Nanobody substitutions against a Mesorhizobium pentapeptide repeat protein

A glutamate projects from a helix near the N terminus of the target, a pentapeptide repeat-containing protein from an unclassified Mesorhizobium. Hydrophobic side chains flank it, and a charged loop follows the helix. All structures and outcomes here are computed predictions, untested by experiment.

Target sequence: MADEIDLELVRSGAKDLSRTDLRHADLTGRDFSGADFSGAKLDRIRAKDANLSGANLSSASIVGADFFHANLTAAILPSVMVAVKITPT

Starting nanobody: QVQLVETGGGLVQAGGSLRLSCAASGRTSDLIIMAWFRQAPGTEREFVALISVDLRPIYADSVKGRFVISRDNDKNMAYLQMNSLKSEDTAIYYCGAVSANGRASYGPDGKFAYWGQGTQVTVSS

Numbering is sequential along each chain and follows no antibody scheme. That glutamate, target Glu8, initially forms a salt bridge with binder Arg56. Hydrophobic binder residues cover target Ile5 and Leu9, while CDR3 pairs with the backbone of target Lys15.

The first variant changes isoleucine 58 to leucine, glycine 102 to aspartate and tyrosine 106 to serine. Ile58 in CDR2 rests against target Glu4 and Glu8; in CDR3, Gly102 grazes target Asp16 and Tyr106 has no lasting contact. Predicted affinity moves upward, and this becomes the running best. Leu58 trades target Glu8 for Ile5, plausibly a better hydrophobic match, though its contribution is not isolated.

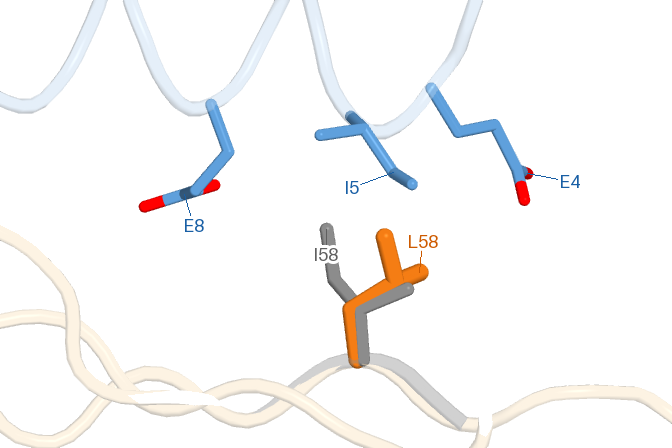
Isoleucine 58 (gray) to leucine (orange), with target Glu4, Ile5 and Glu8 in blue. Dashes in these pictures mark polar contacts in a single prediction; the description keeps to bonds found in a majority of the models.

Next come serine 52 to asparagine and arginine 103 to tryptophan. Ser52 in CDR2 brushes target Glu8 and Ser12, while Arg103 in CDR3 lies against target Asp16, near Arg19. The pair is expected to weaken the complex greatly and is dropped. No reliable binding pose emerges, so crowding and lost charge are only possible explanations.

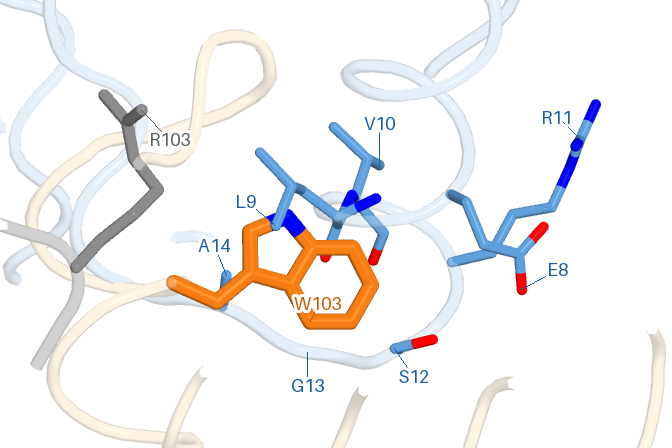
Arginine 103 to tryptophan, overlaid on the earlier pose, with target Glu8 through Ala14.

Another variant combines isoleucine 32 to alanine, leucine 50 to tyrosine and lysine 111 to histidine. Ile32 in CDR1 covers target Ser12 and Ala14, framework Leu50 covers target Ile5 and Glu8, and Lys111 in CDR3 forms salt bridges with target Asp3 and Asp6. Compared with the running best, it shows a predicted loss of affinity and is set aside. Ala32 hardly reaches the target, Tyr50 keeps the same partners, and His111 offers hydrogen bonds in place of salt bridges. Thinner packing and weaker charge pairing may both contribute.

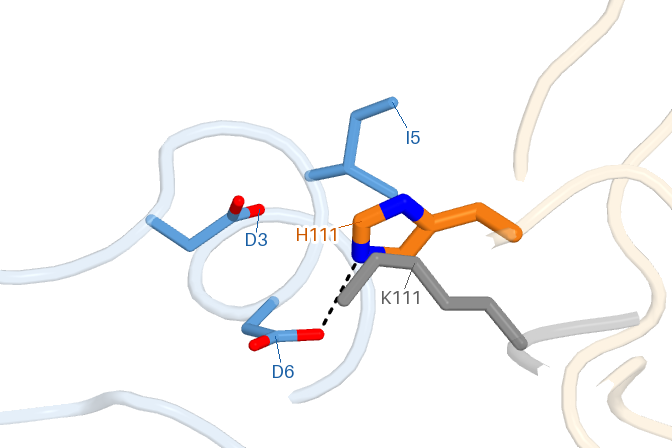
Lysine 111 to histidine, with target Asp3, Ile5 and Asp6.

Arginine 56 to asparagine, leucine 58 to aspartate and asparagine 101 to glutamate alter the residues that respectively bridge to target Glu8, cover target Glu4 and Ile5, and skim target Lys15. Incorporating them is predicted to reduce affinity sharply, and none is kept. The pose is uncertain, but the added negative charge probably suits the acidic helix poorly.

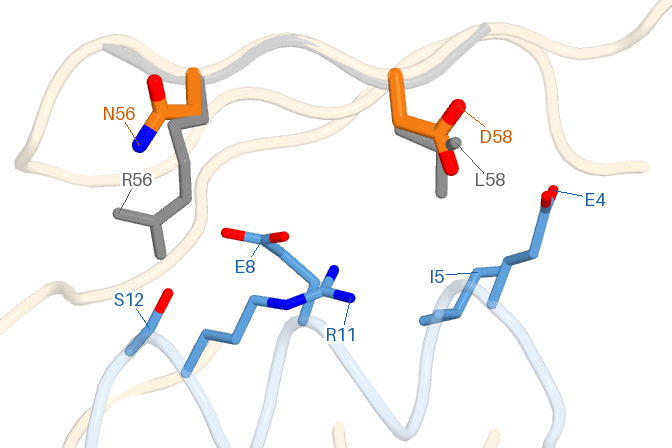
Leucine 58 to aspartate and arginine 56 to asparagine, overlaid on the earlier pose, with target Glu4, Ile5 and Glu8.

Alanine 104 to histidine enlarges a CDR3 residue that just reaches target Asp16. It makes for an essentially unchanged binder in the prediction, so alanine stays. His104 lies against that aspartate and adds hydrogen bonds involving the backbone, whose benefit may be offset by the cost of shedding water.

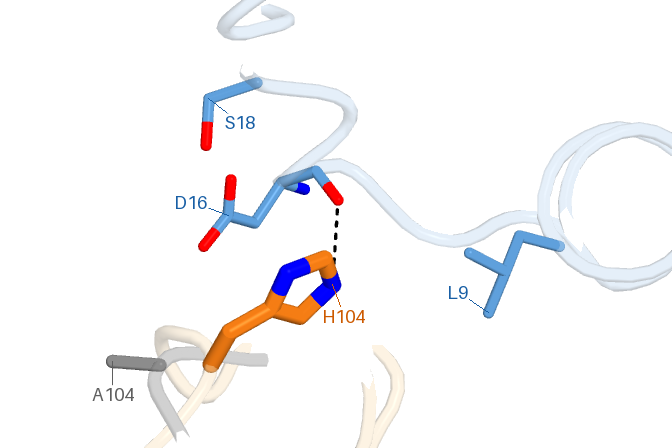
Alanine 104 to histidine, with target Leu9, Asp16 and Ser18.

Arginine 103 to methionine and glycine 110 to isoleucine replace a residue resting on target Asp16 and one grazing target Arg19. They render the modelled binder far less sticky and are discarded. Without a dependable pose, lost charge cannot be distinguished from a loop strained by losing its glycine.

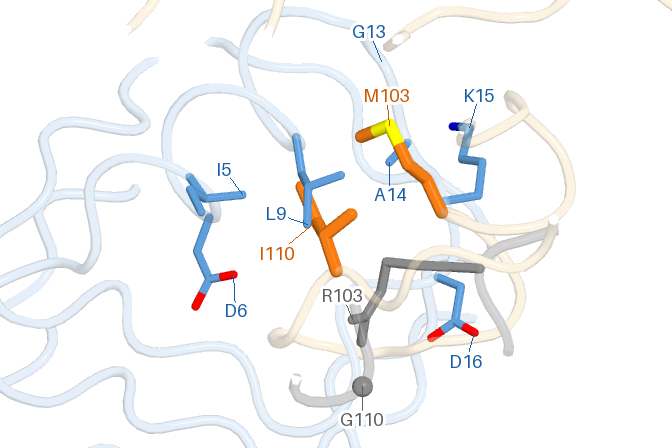
Arginine 103 to methionine and glycine 110 to isoleucine, overlaid on the earlier pose, with target Ile5, Leu9 and Asp16.

Alanine 100 to arginine alters the CDR3 residue whose backbone pairs with target Lys15. Under this substitution, computed affinity rises, giving a new running best. Arg100 preserves the pairing and adds a hydrogen bond to the backbone of target Gly13, so its longer, polar side chain is the likely benefit.

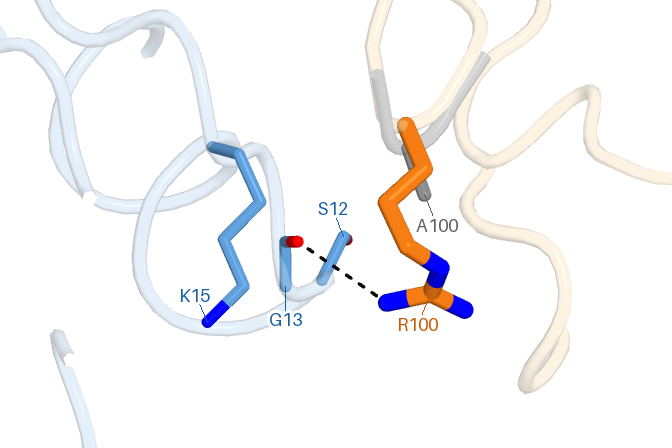
Alanine 100 to arginine, with target Ser12, Gly13 and Lys15.

Serine 105 to glycine affects a CDR3 position with no stable target contact. It is expected to weaken the complex, and serine stays. Gly105 has no partner either, so direct contacts do not explain the loss; a floppier loop might.

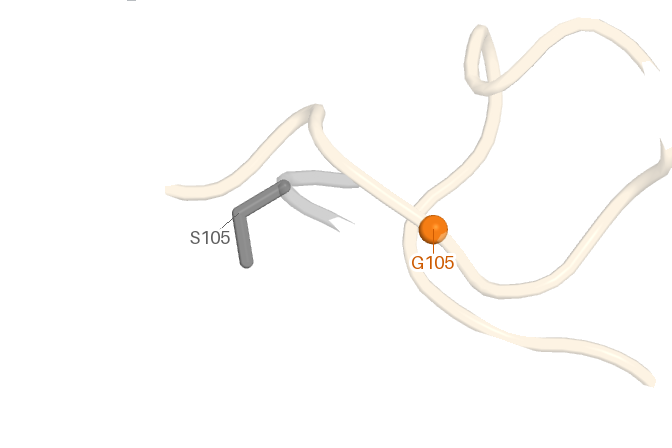
Serine 105 to glycine, the old binder overlaid on the new pose, with no target residue nearby.

The next variant pairs asparagine 101 to tyrosine with lysine 111 to arginine. Asn101 skims target Lys15, while Lys111 bridges to target Asp3 and Asp6 and touches Ile5. It shows a predicted gain over the running best and replaces it. Tyr101 settles against target Lys15, Arg111 keeps the bridges while also reaching target Leu9, and binder Arg103 gains a salt bridge to target Asp36. Either larger side chain could help by covering more surface.

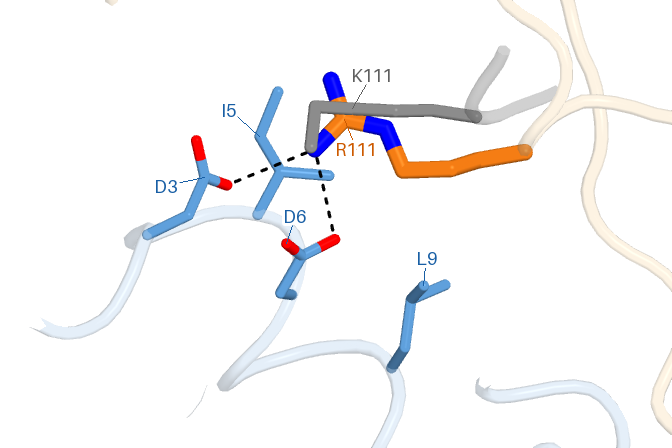
Lysine 111 to arginine, with target Asp3, Ile5, Asp6 and Leu9.

Isoleucine 33 to valine, serine 52 to asparagine and arginine 111 to histidine follow. Ile33 in CDR1 covers target Glu8, Leu9 and Ser12, Ser52 meets target Glu8, and Arg111 pairs with target Asp3 and Asp6. Incorporating these is predicted to cut affinity steeply, and they are dropped. Asn52 hydrogen bonds to target Glu8, but this apparently cannot offset the looser fit of Val33 and the salt bridges missing at His111.

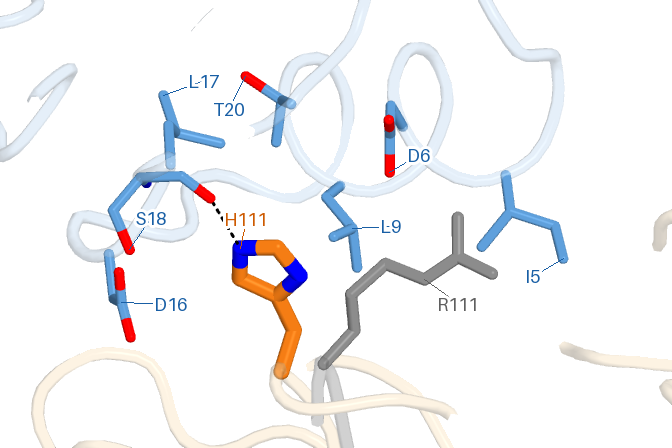
Arginine 111 to histidine, with target Asp6, Leu9, Asp16 and Ser18.

Aspartate 102 to serine removes a charge that has no steady target partner. The result is a binder of about the same predicted strength, and the running best stands. Ser102 brushes target Asp16, and binder Arg103 loses its bridge to target Asp36, suggesting that this bridge alone is not decisive.

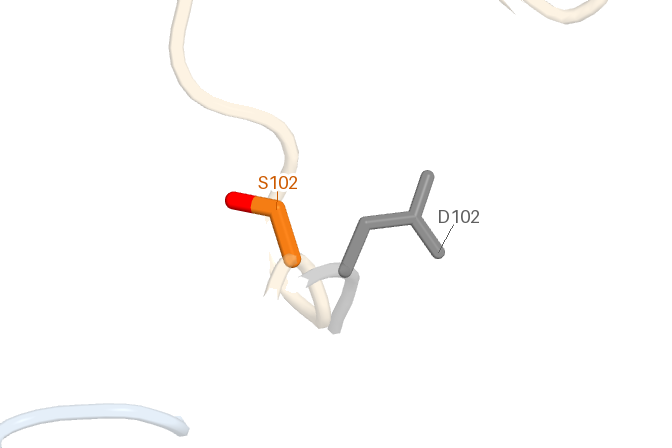
Aspartate 102 to serine, with no target residue close enough to draw.

Leucine 50 to threonine comes with arginine 56 to tyrosine. Leu50 covers target Ile5 and Glu8; Arg56 bridges to that glutamate and hydrogen bonds to the backbone of target Arg11. The pair leaves the modelled binder much less sticky and is rejected. Thr50 retains only target Ile5, Tyr56 scarcely meets the glutamate, and binder Arg103 loses its salt bridges. Leaving target Glu8 without a positive partner is a likely cause.

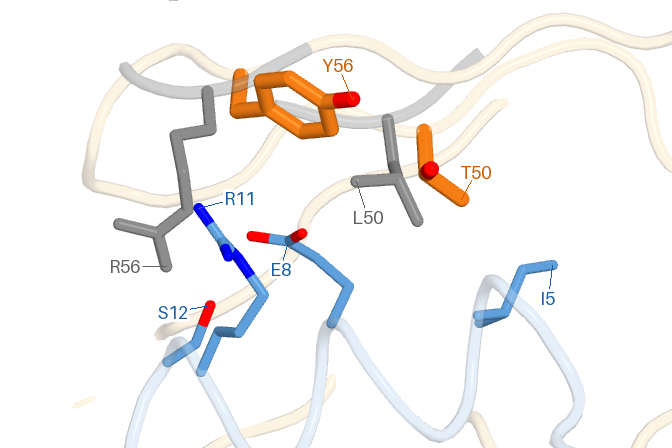
Arginine 56 to tyrosine and leucine 50 to threonine, with target Ile5, Glu8 and Arg11.

Serine 52 to aspartate and leucine 58 to isoleucine change one residue lying against target Glu8 and another covering target Glu4 and Ile5. Predicted affinity moves downward, so neither is kept. Asp52 puts a negative charge beside target Glu8, and Ile58 gives up target Ile5. Repulsion and poorer packing may share the blame.

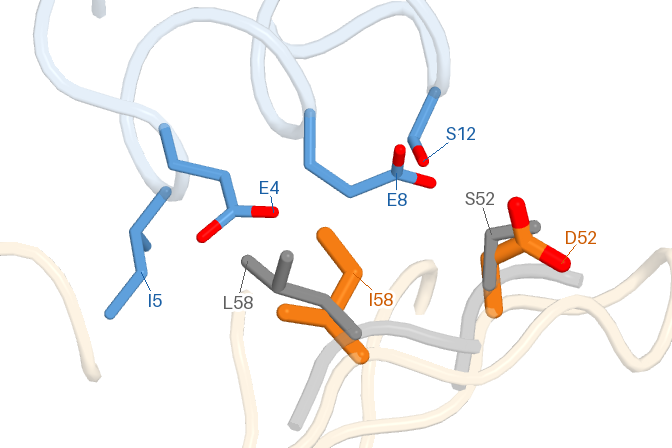
Leucine 58 to isoleucine and serine 52 to aspartate, with target Glu4, Ile5 and Glu8.

Aspartate 102 to serine, alanine 104 to isoleucine and aspartate 109 to valine all replace CDR3 residues that currently lack steady target contacts. They are expected to strengthen the complex and are carried forward. Ile104 makes a backbone hydrogen bond to target Asp16 and nestles against it and Leu17, Ser102 grazes the same aspartate, and Val109 has no partner. Binder Ser52 gains a hydrogen bond to target Glu8, while Arg111 loses its bridge to target Asp3. Since Ser102 alone was neutral, hydrophobic packing at 104 or charge removal at 109 seems the likelier source.

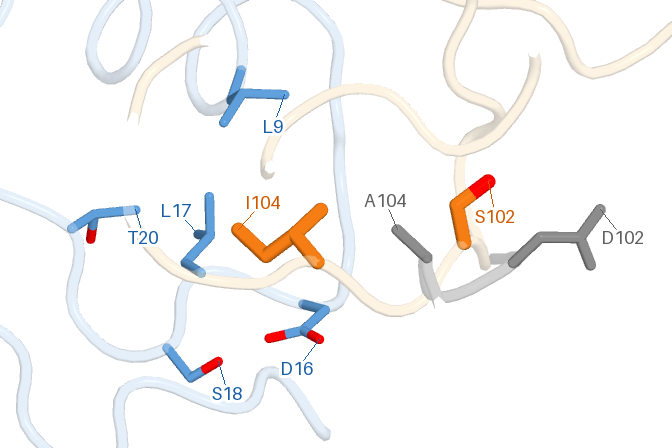
Alanine 104 to isoleucine and aspartate 102 to serine, the old binder overlaid on the new pose, with target Asp16 and Leu17.

Serine 102 to glycine removes a side chain at a light contact with target Asp16. Against the running best, the variant shows a computed loss of affinity, so serine remains. The light contact persists, but binder Ser52 loses its hydrogen bond to target Glu8 and binder Arg56 packs less closely. Extra CDR3 flexibility may unsettle the wider interface.

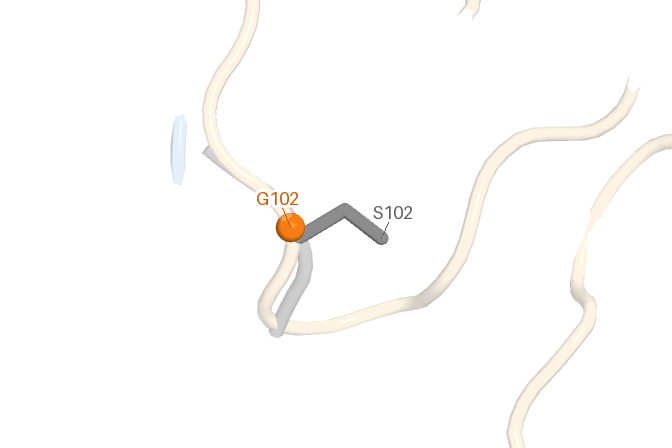
Serine 102 to glycine, with no target residue near enough to show.

Arginine 103 to glycine, serine 106 to histidine and phenylalanine 112 to tyrosine arrive together. Arg103 bridges to target Asp16 and Asp36, Ser106 skims target Arg19, and Phe112 covers target Ile5. Incorporating them is predicted to reduce affinity greatly, and none stays. His106 engages target Ser18 and Arg19, but the bridges from 103 vanish and Tyr112 hardly reaches target Ile5. Those losses probably outweigh the new contacts.

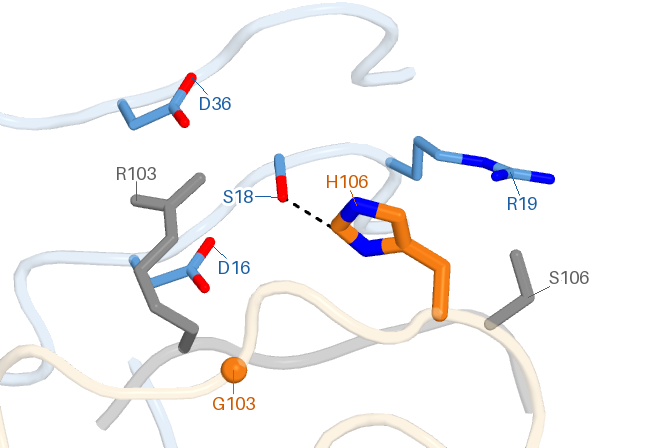
Serine 106 to histidine and arginine 103 to glycine, with target Asp16, Ser18, Arg19 and Asp36.

Arginine 103 to lysine and isoleucine 104 to serine alter the same bridging residue and its neighbor on target Asp16 and Leu17. They make for a worse predicted binder and are not adopted. Lys103 only brushes target Asp16, while Ser104 keeps the backbone bond without the packing. This suggests that arginine's reach, isoleucine's bulk or both matter.

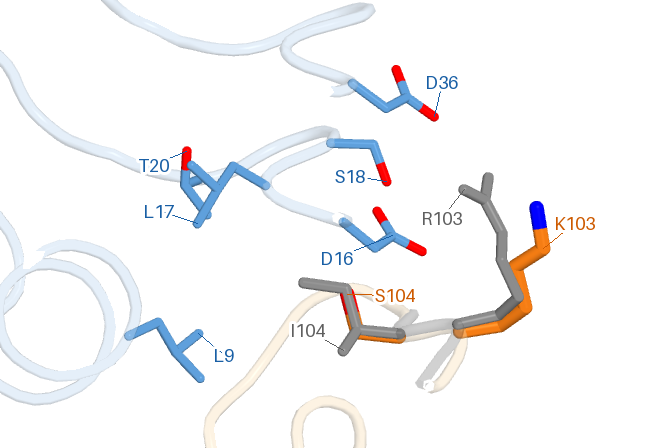
Isoleucine 104 to serine and arginine 103 to lysine, with target Asp16, Leu17 and Asp36.

The best design overall carries Leu58, Arg100, Tyr101, Ser102, Ile104, Ser106, Val109 and Arg111. It is predicted to bind far better than the starting nanobody, with a confidently modelled interface.

Final sequence: QVQLVETGGGLVQAGGSLRLSCAASGRTSDLIIMAWFRQAPGTEREFVALISVDLRPLYADSVKGRFVISRDNDKNMAYLQMNSLKSEDTAIYYCGAVSRYSRISSGPVGRFAYWGQGTQVTVSS

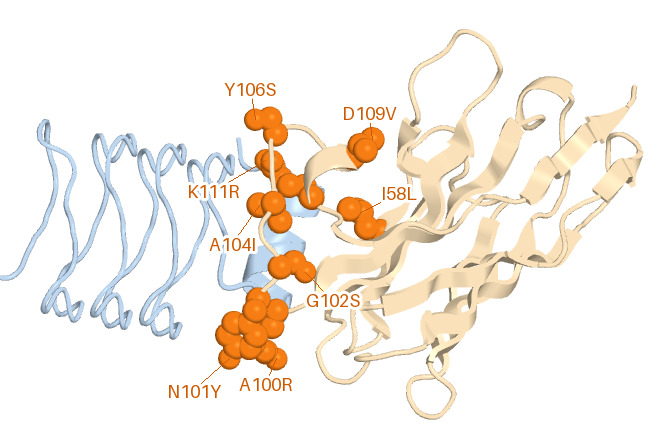
The final complex, target pale blue and binder pale orange, with side chains that differ from the start as orange spheres.

Along the target helix, the predictions favor hydrophobic cover from binder Ile32, Ile33, Phe47, Leu50, Leu58 and Phe112, with arginines at 56 and 111 pairing with target Glu8 and Asp6, and a small, neutral serine at 52. Along the target loops, they favor binder Arg100 and Tyr101 at target Lys15, Arg103 between target Asp16 and Asp36, and hydrophobic Ile104 against target Leu17. They disfavor acidic binder residues at 52 or 58, histidine at 111, replacing Arg56 or Arg103, and glycine at 102 or 105. Only the preferences at 100, 102 and 105 rest on single substitutions; the others are inferred from combined changes and modelled contacts.